# Substitutions in an antibody Fv modelled against a Hydrogenobaculum phage protein

The antibody covered a largely helical surface of its target, a phage protein from an unclassified Hydrogenobaculum (possibly a single domain of it). Hydrophobic side chains were interspersed there with charged ones and bordered by polar loops. All structures were computed, and every statement about binding reflects a prediction rather than a measurement.

Target sequence: MEKLELPKDIKDKILATCVNKVLCLEAMKYVYLVKKDDGTLDVAEEFDNIDYHALWFVVLSVVNKARRLLRGESIEDI

Starting Fv: VH: QVQLVQSGAEVKKPGASVKVSCKASGYSFTDYVISWVRQAPGQGLEWMGVILSSGTTFYAQKLQGRVTMTTDTSTSTAYMELRSLRSDDTAVYYCARTVLQIFSVWGQGTTVTVSS VL: DIQMTQSPSSLSASVGDRVTITCRASEDIDMLLSWYQQKPGKAPKLLIYAADKLQTGVPSRFSGSGSGTDFTLTISSLQPEDFATYYCQQYNNETTFGQGTKLEIK

Predicted starting complex, target first:
């Protein structure tokens, strides 16, 4: 599977919804797109930091926002 | 193993600038971000800002316009420059490696003294 | 800005004592709080992250608890090397630190 960076417009929309801009930007570095076998895009994460795995839910929050935006939801809804 | 080593102490006059370096070792520099925190004598910790591996920066509002944070990935070094120094900028300046805003590894600190 | 207020500002205690330090946030910060120890002339050292997760290499006598606005750092049996200043840090919004709690030997 090919690993693709989140598009800039998606990143900007996610960032606009974040209370903590810095935390949000840090979390985004662990989030990427994958192209599935059927040609559609999905969102994945690679936060496998064994020392701080308890903060995985922060990365998941960004994944969920990205998925909602890819499905066509507006910035106001996420 | 993981280590952040900062440049040496600085003495400056008001109006000058200071640039502190922070050399990282023992990890992949681009996998983490560097934050800067300062501590005035006898005072608590004050967050100054962060630089991401992409070069994106966020600065504490009170320092906006006076601070610039940069990195040089070829030397695994982060820099913090503070301009238009005032006496209340006298502090120990720390760099720290962060994971999701957790300050996991700290440099030894750099004392900057601003006196007329 | 989220204000972090630590209590007490300072305390004296004896080796072997159970010590509790509190940190109160001006608004709900979920579990996005860490605790640091700082000895004179040294950089801070991470003790606890995500309110109650012990950092690798930190003795198990240190523990954290709380969520929302009220958080506690506990040292179950104080050791000579634990005399230091302790800071909480919130990162639910732009990072802010508490003012510190100085723990001194009695």
């Amino acid at each position: 599977m090919e690993k693709l960076e989140l598009p800039k417009d998606i990143k900007d929309k996610i960032l606009a919804t974040c209370v903590n801009k810095v935390l949000c930007l840090e979390a985004m570095k662990y989030v990427y797109l994958v192209k599935k076998d059927d040609g559609t895009l999905d969102v994945a994460e690679e936060f496998d930091n064994i020392d701080y795995h308890a903060l995985w839910f922060v990365v998941l929050s960004v994944v969920n926002k990205a998925r909602r935006l890819l499905r066509g939801e507006s910035i106001e809804d996420i | 193993q993981v280590q952040l080593v900062q440049s040496g102490a600085e003495v400056k006059k008001p109006g000058a600038s200071v640039k502190v370096s922070c050399k990282a070792s023992g990890y992949s520099f681009t996998d983490y971000v560097i934050s800067w925190v300062r501590q005035a004598p006898g005072q608590g910790l004050e967050w100054m800002g962060v630089i991401l591996s992409s070069g994106t920066t966020f600065y504490a509002q009170k320092l906006q316009g006076r601070v610039t944070m940069t990195t040089d990935t070829s030397t695994s070094t982060a820099y913090m420059e503070l301009r238009s120094l005032r006496s209340d900028d006298t502090a120990v300046y720390y760099c720290a490696r962060t994971v999701l805003q957790i300050f996991s590894v700290w440099g030894q600190g750099t004392t900057v003294t601003v006196s007329s | 800005d989220i204000q972090m207020t630590q209590s007490p500002s300072s305390l004296s205690a004896s080796v072997g004592d159970r010590v509790t330090i509190t940190c109160r946030a001006s608004e709900d910060i979920d579990m996005l709080l860490s605790w640091y120890q700082q000895k004179p002339g040294k950089a801070p050292k991470l003790l606890i992250y995500a309110a109650d997760k012990l950092q690798t290499g930190v003795p198990s006598r240190f523990s954290g608890s709380g969520s929302g606005t009220d958080f506690t750092l506990t040292i179950s049996s104080l050791q000579p090397e634990d005399f230091a200043t302790y800071y909480c840090q919130q990162y639910n919004n732009e990072t802010t630190f508490g003012q510190g709690t100085k723990l001194e030997i009695k």

Heavy-chain (HC) and light-chain (LC) residues were numbered sequentially along each chain. Initially, CDR-H3 lay between target Leu23, Glu26, Tyr52 and Leu55, CDR-H2 covered target Lys21, Val22 and Leu25, and CDR-L3 met target Val19 and Asn20. Each variant was built on and compared with the working design, the best up to that point.

## Variant 1

HC p.Thr98Pro + LC p.Leu32Thr was predicted to weaken binding and was discarded. HC Thr98 in CDR-H3 had hydrogen-bonded to target Glu26, which a proline side chain cannot do, while LC Leu32 in CDR-L1 had skirted a hydrophobic patch. Without a reliable pose, the cause remained uncertain.

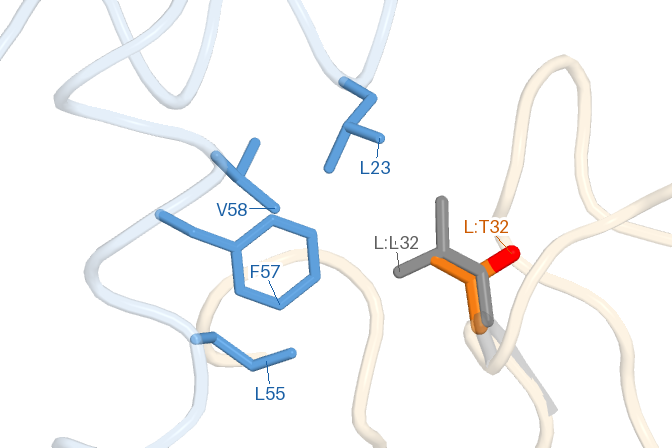
LC p.Leu32Thr overlaid on the earlier pose near target Leu23, Leu55, Phe57 and Val58, with the old side chain gray, the new one orange and the target blue. Throughout, dashed lines are the polar contacts of just the one model drawn; a bond that most other predictions lack is treated as absent in the text.

## Variant 2

With LC p.Asn92Tyr, the modelled interaction got stronger. The CDR-L3 asparagine had only grazed target Val19 and Asn20, whereas tyrosine rested against Val19 in place of LC Asn93, probably burying more nonpolar surface. LC Thr56 also gained a hydrogen bond to target Asp51. This became the working design.

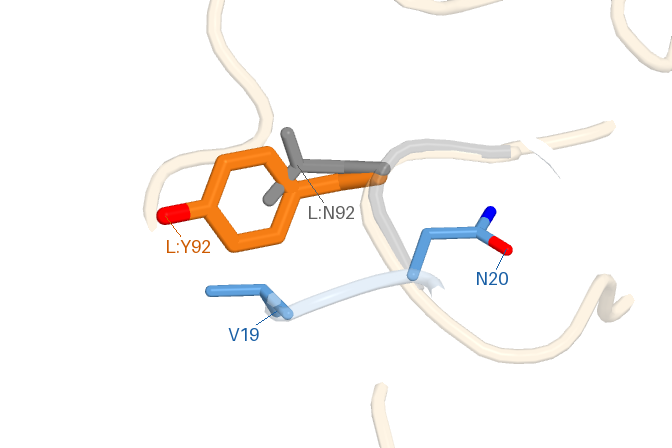
LC p.Asn92Tyr beside target Val19 and Asn20.

## Variant 3

HC p.Tyr32Gly + LC p.Tyr49Val was computed to be favorable and was carried forward. The CDR-H1 change removed a marginal contact with target Lys29. In the LC framework, Val49 gave up a hydrogen bond to the target Asp51 backbone, kept contact with Tyr52 and added Leu55. LC Gln55 lost its hold on target Tyr52. These mixed changes did not clearly explain the gain.

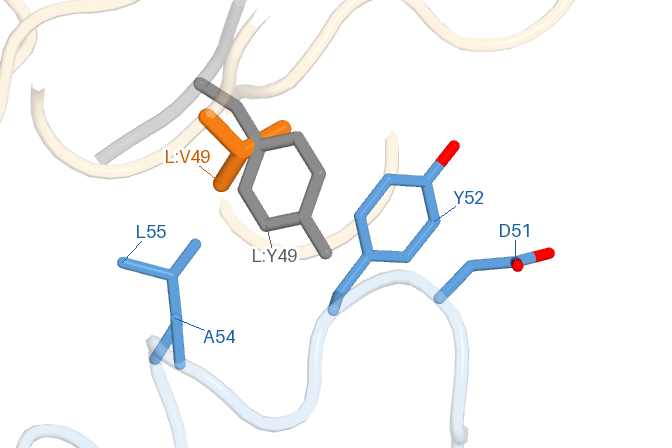
LC p.Tyr49Val with target Asp51, Tyr52, Ala54 and Leu55.

## Variant 4

HC p.Leu100Trp + HC p.Ile102Leu + LC p.Tyr91Glu + LC p.Tyr92Met was predicted to be very harmful and was dropped. HC Leu100 had occupied a pocket lined by target Leu23, Glu26, Ala27, Phe47 and Leu55. HC Ile102 and LC Tyr91 had also contacted Leu55, and LC Tyr92 had covered Val19. Crowding or a buried charge may have contributed, but no dependable pose emerged.

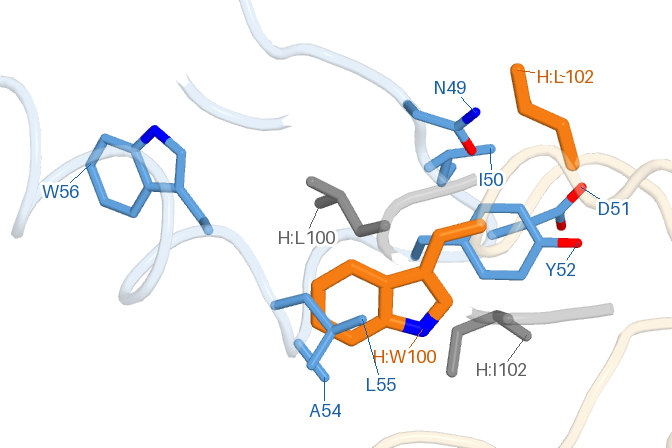
HC p.Leu100Trp + HC p.Ile102Leu overlaid on the earlier pose, with target residues including Tyr52, Leu55 and Trp56.

## Variant 5

LC p.Tyr92Asp made the modelled interaction weaker, so tyrosine stayed. The short, charged aspartate scarcely reached target Val19, a poor match for that nonpolar side chain. LC Asn93 regained contact with Val19 but lost its backbone hydrogen bond to target Asn20.

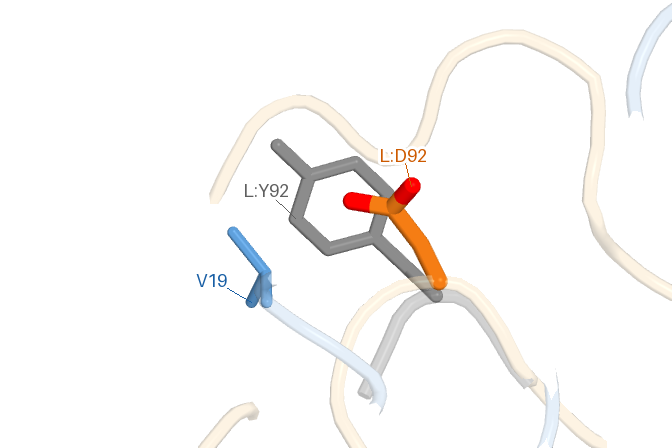
LC p.Tyr92Asp beside target Val19.

## Variant 6

HC p.Phe58Met + LC p.Gln55Val was predicted to be harmless but offered no gain and was not kept. Methionine preserved the CDR-H2 contacts with target Lys21, Val22 and Leu25, suggesting that a flexible hydrophobic chain could replace the ring. LC position 55 remained peripheral, and contacts added elsewhere, including an HC Thr98 hydrogen bond to target Glu26, brought no net benefit.

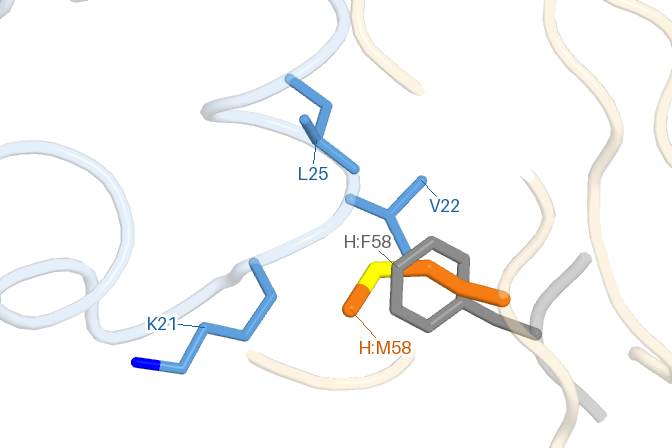
HC p.Phe58Met with target Lys21, Val22 and Leu25.

## Variant 7

LC p.Tyr92Leu was computed to be strongly unfavorable and was rejected. Leucine only brushed target Val19 and Asn20, so hydrophobicity without reach appeared insufficient. The lost contact alone did not explain why the drop was so large.

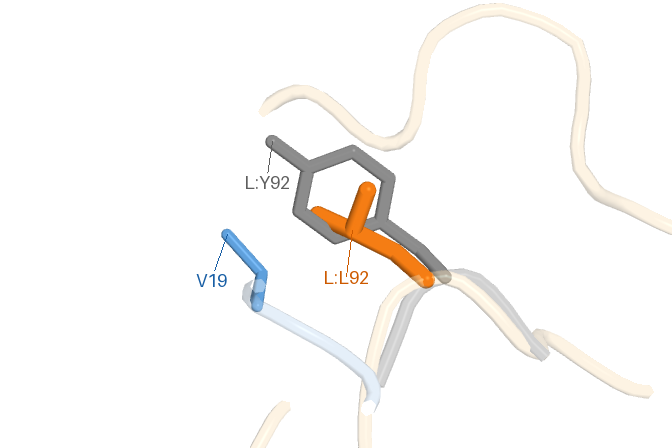
LC p.Tyr92Leu beside target Val19.

## Variant 8

LC p.Leu32Phe + LC p.Val49Tyr was predicted to weaken binding, leaving the working design unchanged. LC Phe32 extended its coverage from target Phe57 to Leu23 and Val58. LC Tyr49 recovered the bond to the target Asp51 backbone, and LC Gln55 re-engaged Tyr52. However, both LC Tyr49 and LC Tyr91 lacked the earlier contacts with target Leu55, which may have outweighed these gains.

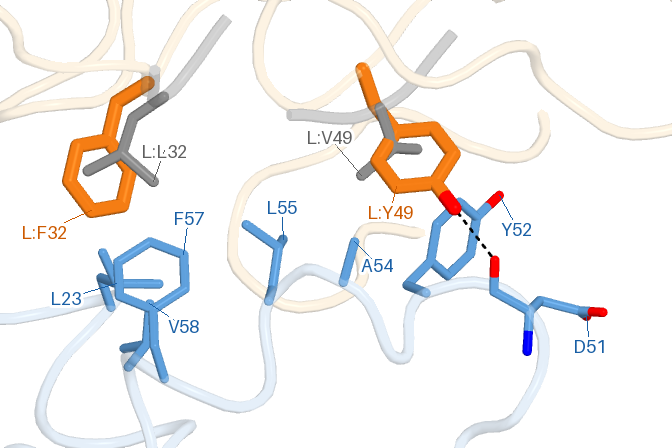
LC p.Leu32Phe + LC p.Val49Tyr with target residues including Leu23, Asp51, Tyr52, Leu55 and Phe57.

## Variant 9

With HC p.Phe58Ile + HC p.Val99Trp + LC p.Lys53Ile + LC p.Glu94Gln, the modelled interaction got much weaker. The original residues had met, respectively, the target Val22 patch, Tyr52, Ala54 and, faintly, Asn20. The variant could not be placed with confidence, so no single substitution could be blamed, and none was kept.

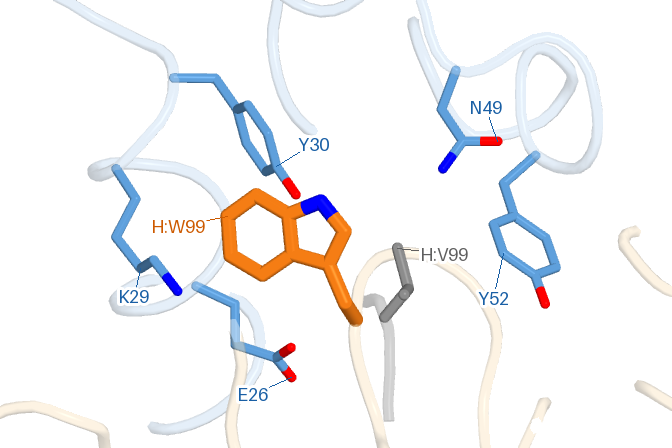
HC p.Val99Trp overlaid on the earlier pose near target Glu26, Lys29, Tyr30, Asn49 and Tyr52.

## Variant 10

HC p.Ser53Lys + LC p.Tyr92Asp was predicted to be very harmful and was set aside. LC Asp92 again fell short of target Val19. In CDR-H2, Ser53 had lain at the edge of target Lys29, and lysine made no lasting contact. Repulsion between the lysines might explain the larger loss than with aspartate alone.

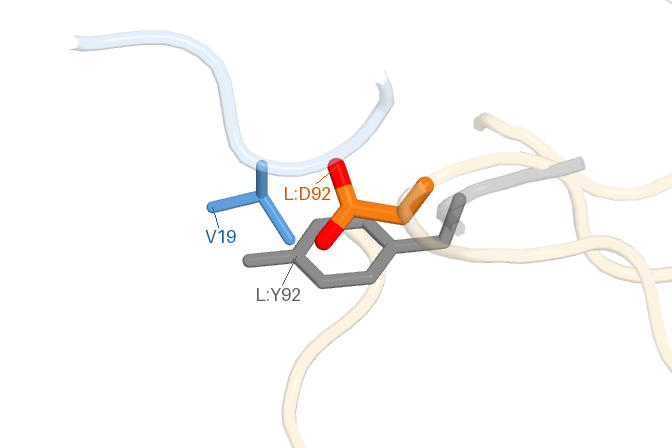
LC p.Tyr92Asp and target Val19.

## Variant 11

HC p.Phe58Pro + LC p.Tyr92Trp was computed to be unfavorable and was not adopted. Tryptophan still covered target Val19, but proline kept only Val22 and released Lys21 and Leu25. HC Val33, HC Val50 and LC Thr56 also lost contacts, while HC Leu52 and HC Ser104 gained some. The reduced CDR-H2 coverage seemed the likelier cause.

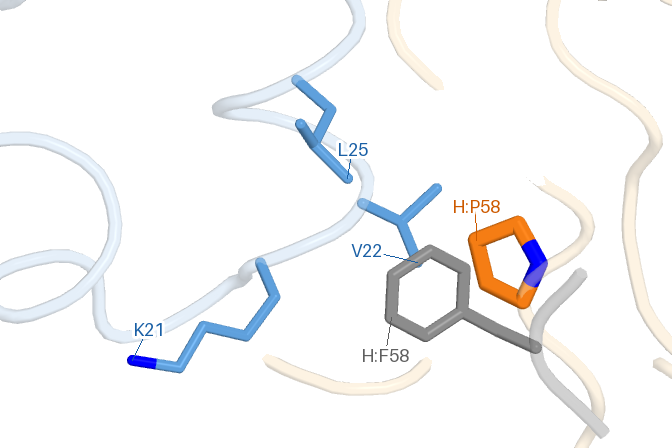
HC p.Phe58Pro with target Lys21, Val22 and Leu25.

## Variant 12

HC p.Gln101Glu + LC p.Tyr92Asn was predicted to weaken binding sharply and was discarded. HC Glu101 retained target Val22 but lost Leu23 and a backbone hydrogen bond to Glu26, possibly because the two carboxylates repelled each other. The LC reversion also surrendered the close contact with target Val19.

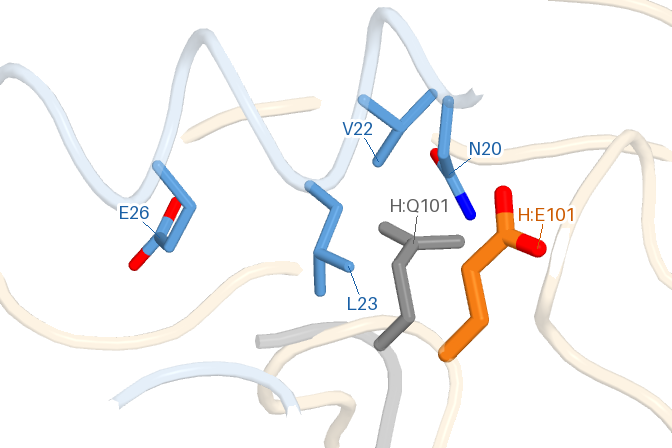
HC p.Gln101Glu with target Asn20, Val22, Leu23 and Glu26.

## Variant 13

HC p.Leu100Phe + LC p.Val49Tyr made the modelled interaction stronger and became the working design. HC Phe100 kept the leucine's pocket contacts and backbone bond to target Glu26 and also reached Val58, suggesting a fuller fit. LC Tyr49 bonded to the target Asp51 backbone, this time retaining Leu55, and LC Gln55 re-engaged Tyr52. HC Gln101 and LC Thr56 lost hydrogen bonds. Neither substitution's share of the gain was isolated.

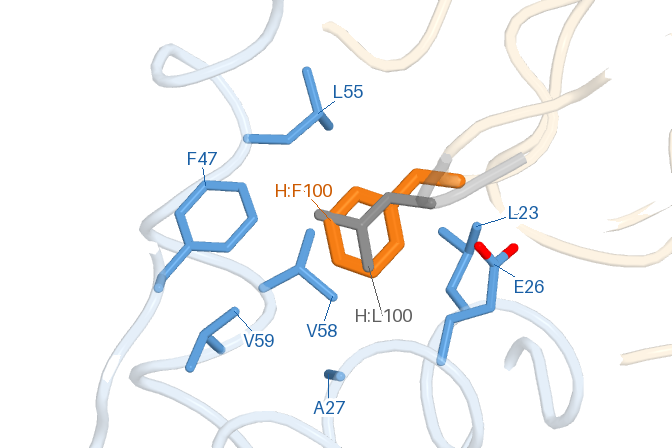
HC p.Leu100Phe among target Leu23, Glu26, Ala27, Phe47, Leu55, Val58 and Val59.

## Variant 14

LC p.Tyr92Arg + LC p.Asn93Ser left predicted binding essentially unchanged and was not retained. Arginine still lay against target Val19, presumably through its long aliphatic stem. Serine preserved the hydrogen bond to target Asn20, which came from the LC backbone.

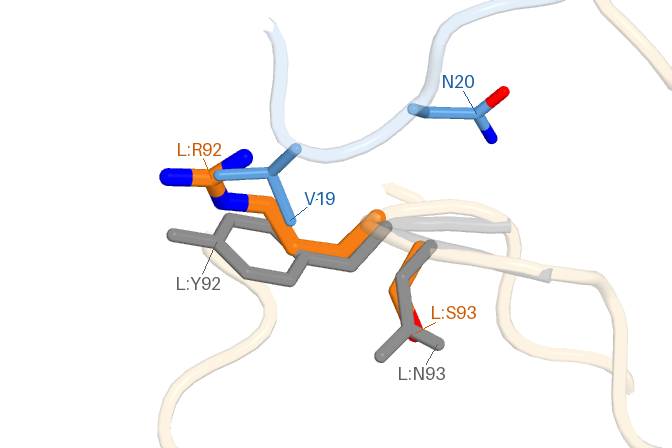
LC p.Tyr92Arg + LC p.Asn93Ser beside target Val19 and Asn20.

## Variant 15

HC p.Val99Tyr + HC p.Gln101Ser + LC p.Leu32Phe + LC p.Ala50Ile was predicted to be helpful, and the whole set was carried forward. Where valine had met only target Tyr52, HC Tyr99 also contacted Asn49 and Leu55 and hydrogen-bonded to Tyr30 and Asn49. HC Ser101 largely withdrew from target Val22 and Leu23.

LC Phe32 spread across target Leu23, Phe57 and Val58, while LC Ile50 in CDR-L2 covered Leu55 and Phe57, where alanine had hardly reached. HC Phe100 additionally met target Tyr30. Broader hydrophobic coverage and the new bonds plausibly contributed together.

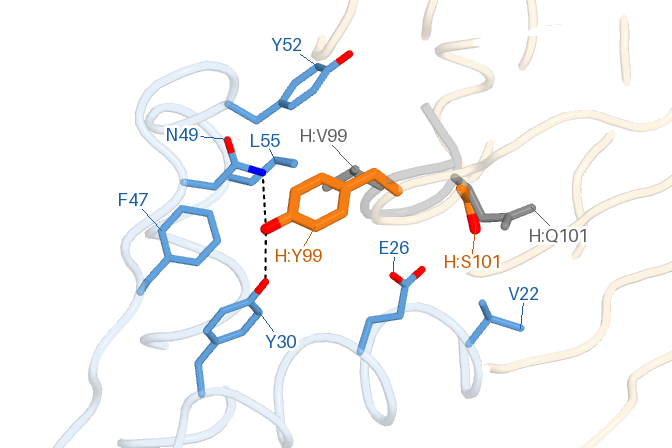
HC p.Val99Tyr + HC p.Gln101Ser with target residues including Glu26, Tyr30, Asn49, Tyr52 and Leu55.

## Variant 16

With LC p.Tyr91Leu, the modelled interaction got far weaker, so tyrosine stayed. Both residues formed the backbone hydrogen bond to target Asn20, and the contacts therefore did not explain the loss. The ring may have supported CDR-L3 or the neighboring CDR-H3.

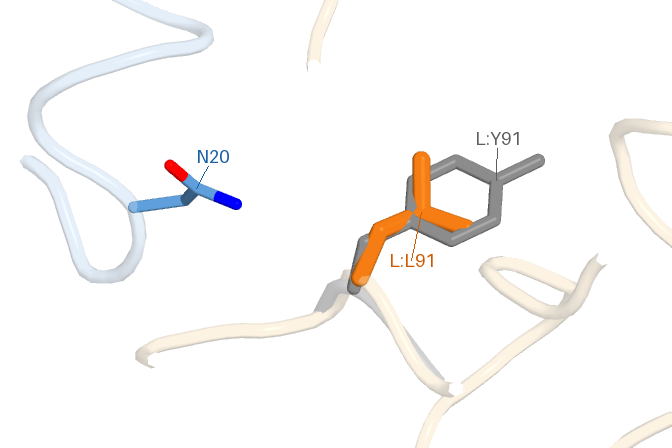
LC p.Tyr91Leu beside target Asn20.

## Variant 17

HC p.Ser104Thr + LC p.Lys53Phe was computed to be neutral and was not kept. Threonine made closer contact with target Tyr52, and phenylalanine met target Ala54 as lysine had. Extra nonpolar bulk apparently added little at these positions.

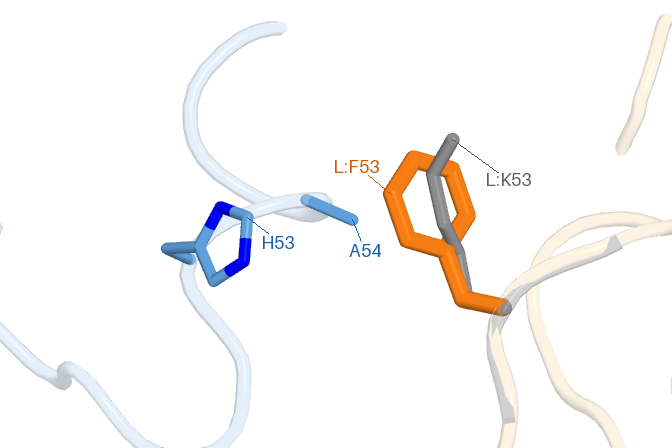
LC p.Lys53Phe beside target His53 and Ala54.

## Final design

Variant 15 was the best overall, with a confidently modelled interface and far stronger predicted binding than the starting Fv.

Final Fv: VH: QVQLVQSGAEVKKPGASVKVSCKASGYSFTDGVISWVRQAPGQGLEWMGVILSSGTTFYAQKLQGRVTMTTDTSTSTAYMELRSLRSDDTAVYYCARTYFSIFSVWGQGTTVTVSS VL: DIQMTQSPSSLSASVGDRVTITCRASEDIDMFLSWYQQKPGKAPKLLIYIADKLQTGVPSRFSGSGSGTDFTLTISSLQPEDFATYYCQQYYNETTFGQGTKLEIK

It carried HC p.Tyr32Gly + p.Val99Tyr + p.Leu100Phe + p.Gln101Ser and LC p.Leu32Phe + p.Ala50Ile + p.Asn92Tyr. LC position 49 had returned to tyrosine.

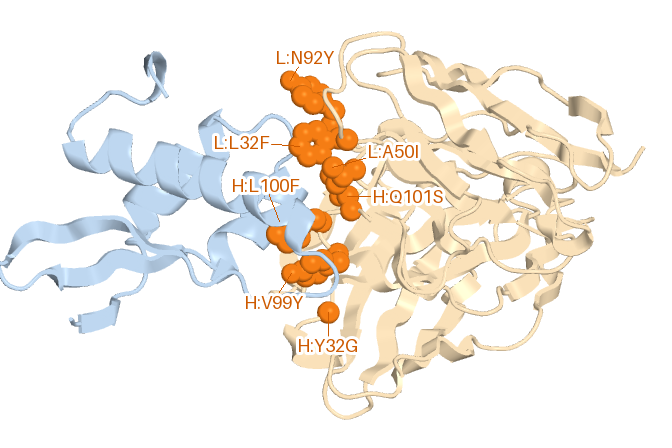
The final complex, with the target pale blue, the binder pale orange and side chains differing from the start as orange spheres.

## What the predictions favored

The predictions favored broad hydrophobic coverage of target Leu23, Phe47, Leu55, Phe57 and Val58. HC Phe100 filled the central pocket, flanked by HC Ile102, LC Phe32 and LC Ile50, although the new residues were tested only in combinations. HC Tyr99 and LC Tyr49 suited the polar rim, pairing ring contacts at target Tyr52 with hydrogen bonds to target Tyr30, Asn49 and the Asp51 backbone.

In CDR-L3, the models favored tyrosine at LC 91, backbone bonds to target Asn20, and a side chain at LC 92 long enough to cover target Val19, such as tyrosine or possibly arginine. HC 58 appeared to need a sizeable hydrophobic residue, phenylalanine or methionine.

The clearest choices to avoid were leucine at LC 91 and leucine, aspartate or asparagine at LC 92. Combined substitutions also argued, less firmly, against proline at HC 58 or 98, tryptophan at HC 99 or 100, and like charges beside target Glu26 or Lys29.